Editing a nanobody against a Roadblock/LC7 protein

The target is a Roadblock/LC7 family protein from Nitrososphaeria.

Target sequence: MNDNFYQQRLDEIFQENDIRFAGFIDSKGSLIRGKFREDIVPFETNDEQQKIFRELAYRVATRKNFDYSMGPVKYSASRREKLVMMSFPLKKNILLITTEPNVNIDRLAYKILQILEK

Starting nanobody, numbered sequentially rather than by an antibody scheme: QVQLVESGGGLVQAGGSLRLSCAASGFTFSDYYMGWYRQAPGKEREFVAAINWNGSSTYYADSVKGRFTISRDNAKNTVYLQMNSLKPEDTAVYYCAVPKPGGSVRRVGPAYWGQGTQVTVSS

Modelled complex:
């Protein structure tokens, strides 16, 4: 995949109003391409963000052990009091999205999956 | 404890330049966004500029875009504001600040403020 693939999807994702962060993360937990919405300050510190990415990459990898019987994971979500986190496993990497807390998770996830299938 | 100490303010004629500095201590500087806010006499404090953890993204109020530049040096725990083409309406106390985590730099006041440095631009 080239840089245009990631940037085009990120541009489309950020058309949704409630997105705080969107980024593609590799299997080792390193950020490939991503950003916060302009003017948004993260809740996490820089160090905490790196820990979040590594934990996410590990969790996605271990969940793939069940794809044989259950099929691939399409998305996962955690609703926290102050934000929603959503992850979308891809073939070799992961799309991580964070949003404002009041989103309809399944509706947004459907839109994101359509963007990723392009 | 968090300390933010601004310097570099002063009196300057319209069209002139100043560079503000802010020395930060009491926290892991490179883990936080930093910003500059200002308060003119009789007005509420307003957002001027902000910078992310490593300087790769910068944000500006519309009134200062193209004239002001925020930067940071994480090795020195210092954030800067280069102010060029100064106008009398830039007259204010300028505050170094840590923007509030989770909020918008434009709509939410910062978590921590310095004591401020006066900038006065004469016409």
């Amino acid at each position: 995949m080239n840089d245009n693939f990631y940037q085009q999807r990120l541009d489309e994702i950020f058309q949704e109003n409630d997105i705080r962060f969107a980024g593609f993360i590799d299997s080792k937990g390193s950020l490939i391409r991503g950003k916060f919405r302009e003017d948004i300050v993260p809740f996490e510190t820089n160090d905490e963000q790196q820990k979040i990415f590594r934990e996410l990459a590990y969790r996605v990898a271990t969940r793939k052990n069940f794809d044989y019987s259950m099929g691939p994971v399409k998305y996962s979500a955690s609703r926290r009091e102050k934000l929603v986190m959503m992850s979308f496993p891809l073939k070799k990497n992961i799309l991580l999205i964070t949003t404002e807390p009041n989103v309809n998770i399944d509706r947004l996830a459907y839109k994101i999956l359509q963007i990723l299938e392009k | 404890q968090v300390q933010l100490v601004e310097s570099g303010g002063g009196l300057v004629q319209a069209g002139g330049s100043l560079r503000l500095s802010c020395a930060a201590s009491g926290f892991t500087f490179s883990d936080y966004y930093m910003g500059w806010y200002r308060q003119a006499p009789g007005k509420e404090r307003e957002f001027v500029a902000a910078i992310n953890w490593n300087g790769s993204s910068t944000y500006y109020a519309d009134s200062v875009k193209g004239r002001f530049t925020i930067s940071r040096d994480n090795a020195k725990n210092t954030v800067y504001l280069q102010m060029n083409s100064l106008k009398p309406e830039d007259t204010a106390v300028y505050y170094c600040a840590v923007p509030k985590p989770g909020g918008s730099v434009r709509r939410v006041g910062p978590a921590y403020w310095g004591q401020g440095t006066q900038v006065t631009v004469s016409s």

All structures and binding effects described here are predictions, and none has been measured.

The first candidate carries G102I in the binder's CDR3, where the glycine backbone hydrogen-bonds to target R20 and to the backbone of target V41 and P42. It ranks far lower than the start, which remains the working design. No reliable complex emerges. Such a close approach between backbones probably leaves no room for isoleucine.

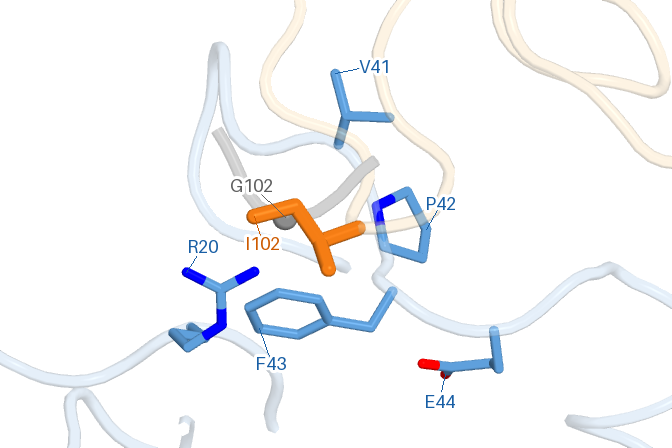
G102I overlaid on the earlier pose near target R20, V41 and P42, with the old residue gray, the new one orange and target residues blue. These views use one predicted model apiece and draw its polar contacts as dashes; the description keeps to bonds found in a majority of the models.

Next, Y33P in CDR1 replaces a ring lying against target V41 and P42, while P101N in CDR3 replaces a proline touching target F43. The pair is predicted to be very damaging, and the binder's placement becomes uncertain. Lost nonpolar contact or altered loop shapes could be responsible.

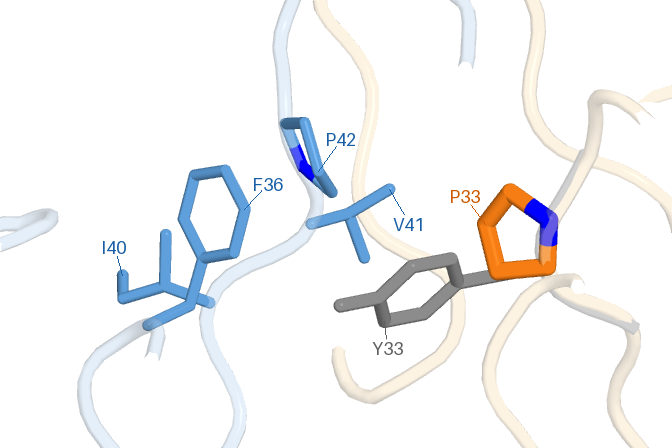
Y33P overlaid on the earlier pose near target F36, V41 and P42.

V105E changes a CDR3 valine that rests against target D39 and pairs with its backbone. Predicted binding is much weaker, with no dependable pose. Glutamate may be repelled by that aspartate, or the site may simply prefer a nonpolar side chain.

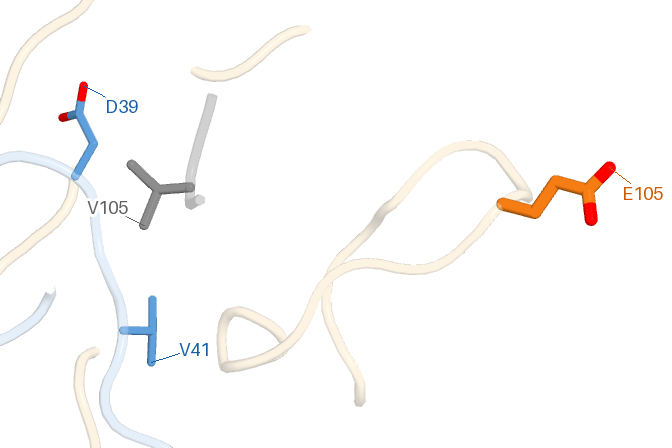
V105E overlaid on the earlier pose beside target D39 and V41.

Y59L replaces a CDR2 tyrosine touching target E38 and D39, and G102R replaces the glycine bonded to target R20, V41 and P42. This candidate ranks far worse and cannot be placed reliably. Crowding at binder position 102 is plausible again, leaving the leucine's effect unknown.

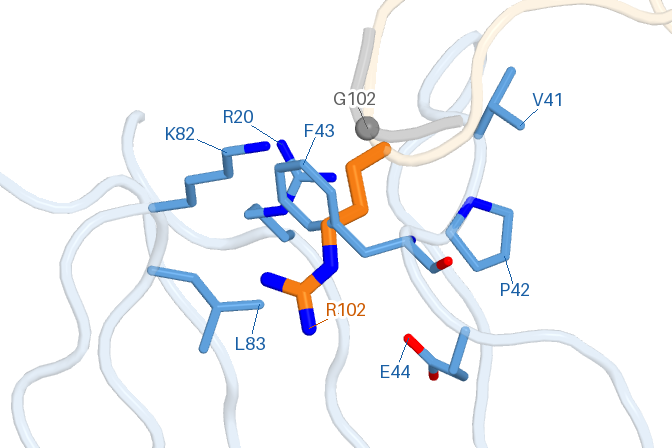
G102R overlaid on the earlier pose near target R20, V41 to E44, K82 and L83.

V105R puts a positive charge in place of the valine beside target D39. It ranks much lower, and its pose is uncertain. Since both charges fare badly, repulsion alone is an inadequate explanation; partly burying any charge here may be costly.

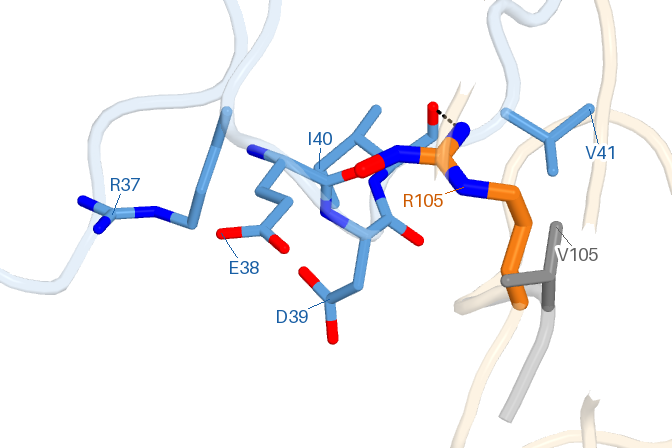
V105R with target R37 to V41.

D31S changes a CDR1 aspartate that touches target T45 and hydrogen-bonds to the target D47 backbone. It comes with V108G, at a CDR3 position lacking steady target contact. The pair ranks higher and becomes the working design. Binder S31 still touches target T45, pairs with the target N46 backbone and bonds to target D47, while binder G108 makes no lasting contact. Elsewhere, binder P99 meets target V41, binder V105 adds a hydrogen bond to target D39, and binder R106 forms a salt bridge with target E38. Glycine may let CDR3 settle better, but neither edit can be credited alone.

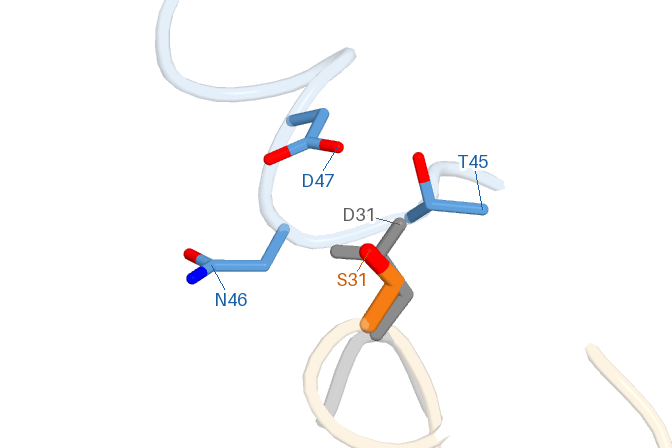
D31S with target T45, N46 and D47.

G102S alters the glycine paired with the backbone of target V41 and P42, and S104D alters a CDR3 serine hydrogen-bonded to target D39. Predicted binding is far weaker, and no trustworthy pose results. Even serine may be too large for the glycine's place, and the new aspartate may repel target D39.

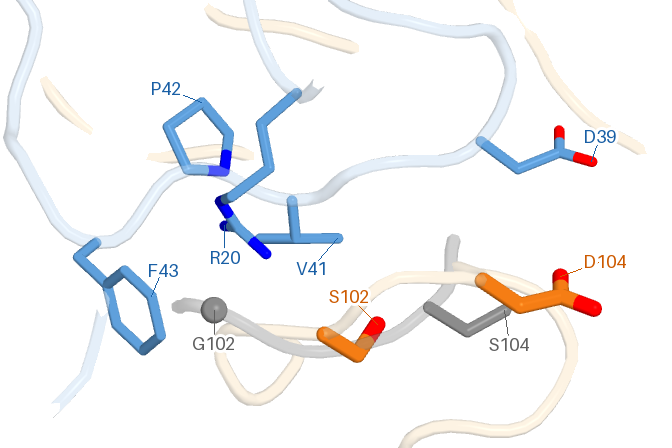
G102S and S104D with target R20, D39 and V41 to F43.

S31D reverts the serine contacting target T45, N46 and D47, while V105M lengthens the side chain now lying against target D39 and V41. The combination is predicted to be advantageous and is carried forward. Binder M105 keeps the valine's contacts, and binder D31 touches only target T45. Binder Y32 and P101 loosen from target T45 and F43, respectively. Methionine might fit the surface better, but the contacts do not explain the gain.

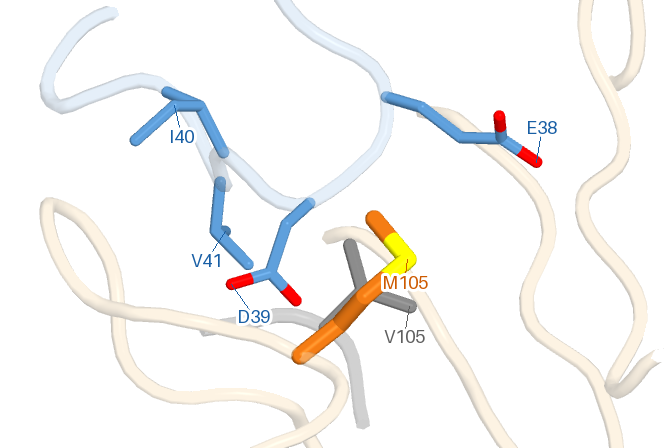
V105M with target E38 to V41.

P101R replaces a proline that now only grazes target V41, P42 and F43. The candidate ranks better and becomes the working design. The arginine lies against target V41 and F43, hydrogen-bonds to the latter's backbone and forms a salt bridge with target E48. Binder D31 and Y32 also recover contacts along target T45 to D47. Arginine probably suits this site because its hydrocarbon stem covers nonpolar surface while its charged tip reaches an acid.

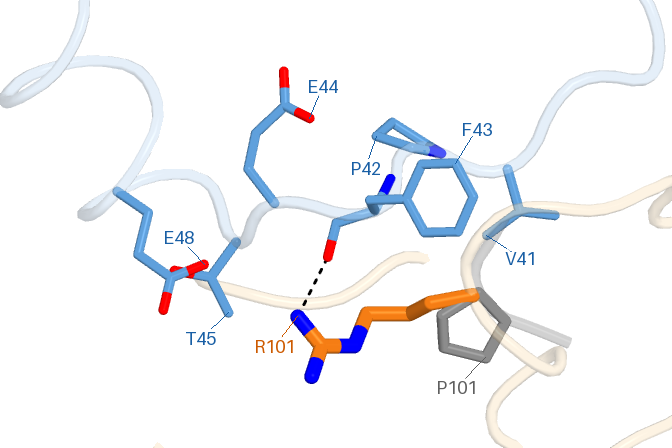
P101R with target V41, F43 and E48.

D31E extends the aspartate that sits along target T45 to D47, and P99R replaces the CDR3 proline touching target V41. Together they rank far lower, with no clear binding arrangement. Either a poorer CDR1 fit or the loss of proline's compact, rigid ring could account for this.

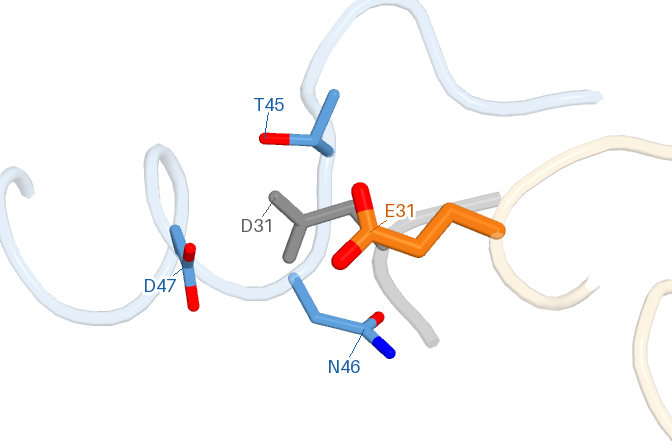
D31E with target T45, N46 and D47.

R101F exchanges the arginine bridging to target E48, and G102R exchanges the glycine bonded to target R20, V41 and P42. These edits are predicted to be severely damaging, and the new contacts cannot be trusted. Phenylalanine cannot form the salt bridge, though losing the glycine may be sufficient explanation.

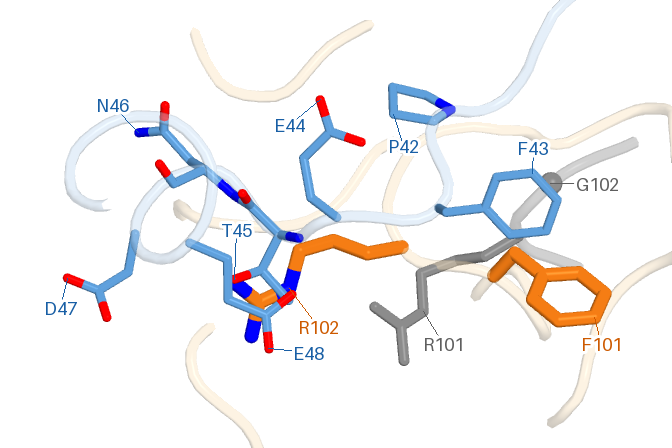
R101F and G102R overlaid on the earlier pose near target P42 to E48.

W53Y shrinks a CDR2 tryptophan spanning target F36, P42, E44, T45, N46 and Q49, while S104D replaces the serine bonded to target D39. The candidate ranks much worse. Tyrosine rests only against target T45 and hydrogen-bonds to the target E44 backbone. Binder D104 sits close to the like-charged target D39, which loses hydrogen bonds from binder M105 and R106. Reduced aromatic coverage and repulsion probably both contribute.

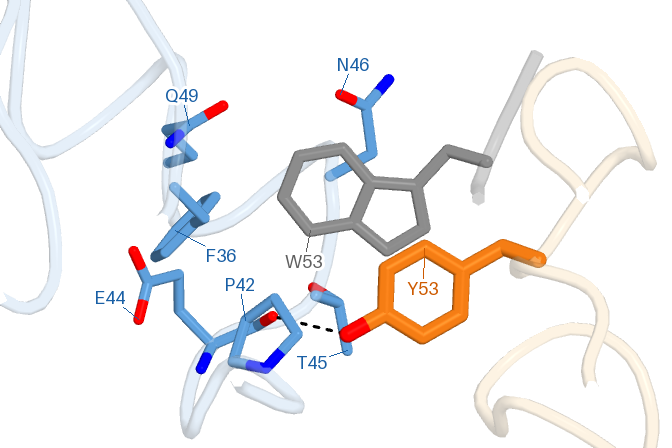
W53Y with target F36, P42, E44 to N46 and Q49.

Y59V removes the ring touching target E38, and G102V adds a branched side chain where the binder backbone meets target R20, V41 and P42. Predicted binding is much weaker, and the pose is unresolved. This fits a need for glycine but says little about binder position 59.

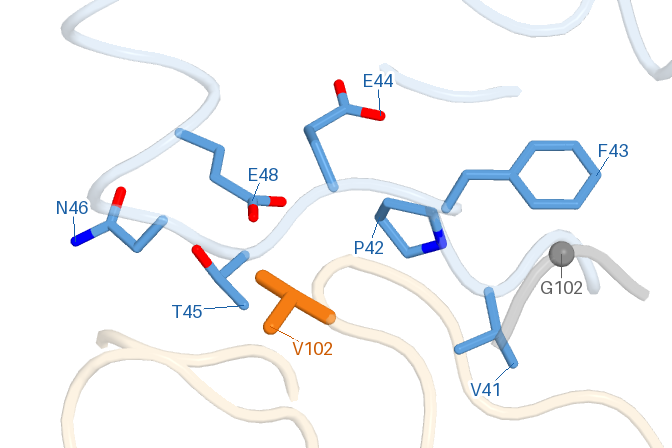
G102V overlaid on the earlier pose near target V41 to N46 and E48.

Y32L replaces a CDR1 tyrosine resting on target T45, alongside S104D at the serine bonded to target D39. This candidate ranks lower. Leucine makes no steady contact, and binder D104 again lies near target D39. Binder D31 also loses its hydrogen bonds and approaches the negative charge of target D47. A loosened CDR1 and charge repulsion are both plausible causes.

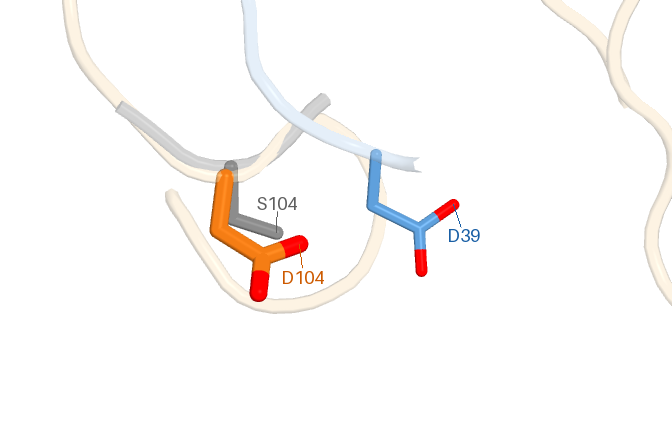
S104D with target D39.

M105G removes the side chain lying against target D39 and V41. The edit is predicted to be strongly damaging. Backbone hydrogen bonds to target D39 survive, but the packing disappears. Because this edit comes alone, it suggests that those bonds need support from a side chain, which may also restrain the loop.

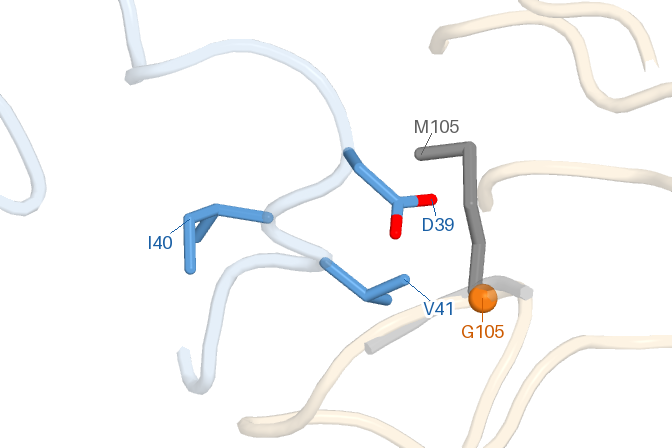
M105G with target D39, I40 and V41.

Y33L changes the tyrosine touching target P42, and M105V shortens the methionine on target D39 and V41. The pair ranks worse. Leucine only brushes target I40 and P42, while valine retains target D39 but loses target V41. Binder S104 also loses its hydrogen bond, and binder R106 its salt bridge. The smaller side chains may seat the loops less snugly.

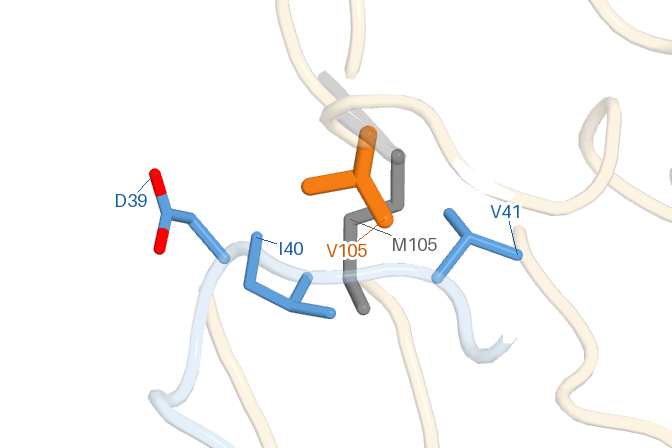
M105V with target D39, I40 and V41.

K100N changes a CDR3 lysine that scarcely reaches target V41, and G102P replaces the glycine bonded to target R20, V41 and P42. The candidate ranks far lower, without a credible pose. Proline restricts the backbone and lacks an amide hydrogen, making it the likelier cause, although the edits are not separated.

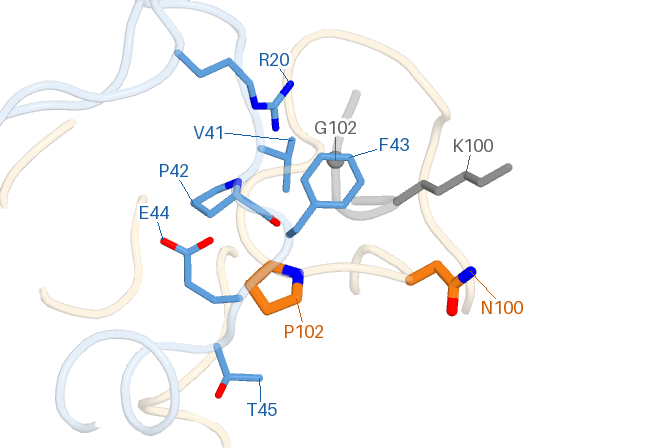
G102P and K100N overlaid on the earlier pose near target R20 and V41 to T45.

The best design overall carries P101R, V105M and V108G, ranks far higher than the start, and has a confidently predicted interface.

Final sequence: QVQLVESGGGLVQAGGSLRLSCAASGFTFSDYYMGWYRQAPGKEREFVAAINWNGSSTYYADSVKGRFTISRDNAKNTVYLQMNSLKPEDTAVYYCAVPKRGGSMRRGGPAYWGQGTQVTVSS

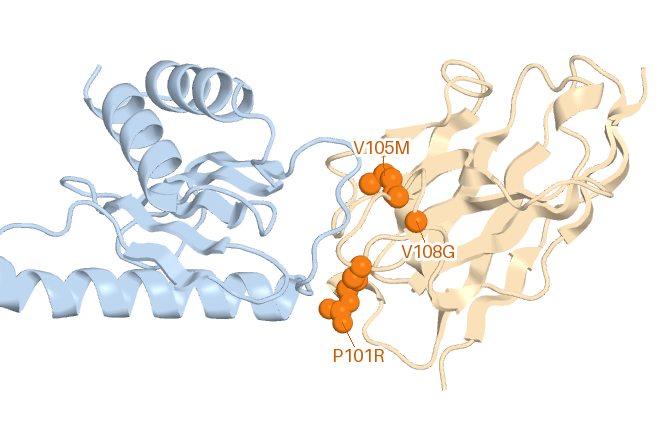
The final complex, with the target pale blue, the binder pale orange and side chains that differ from the start as orange spheres.

The predictions favor a binder whose CDR3 backbone follows the target loop from E38 to T45, hydrogen-bonding through binder G102, G103 and M105. Keeping glycine at binder position 102 is the most consistent lesson: every candidate replacing it ranks far lower, although only isoleucine is tried alone. Binder position 101 favors arginine, which reaches target F43 and E48, and position 105 favors a nonpolar side chain such as methionine over a charge or glycine.

Around this core, the favored design keeps the binder's broad W53 ring, aromatic Y32, Y33 and Y59, and compact P99. Binder D31 and S104 supply hydrogen bonds, and binder R106 pairs with target E38. Support for these residues, and for binder G108, is less direct because it comes from paired edits or contacts alone. The predictions argue for preserving the aromatic surface and avoiding acidic side chains beside target D39.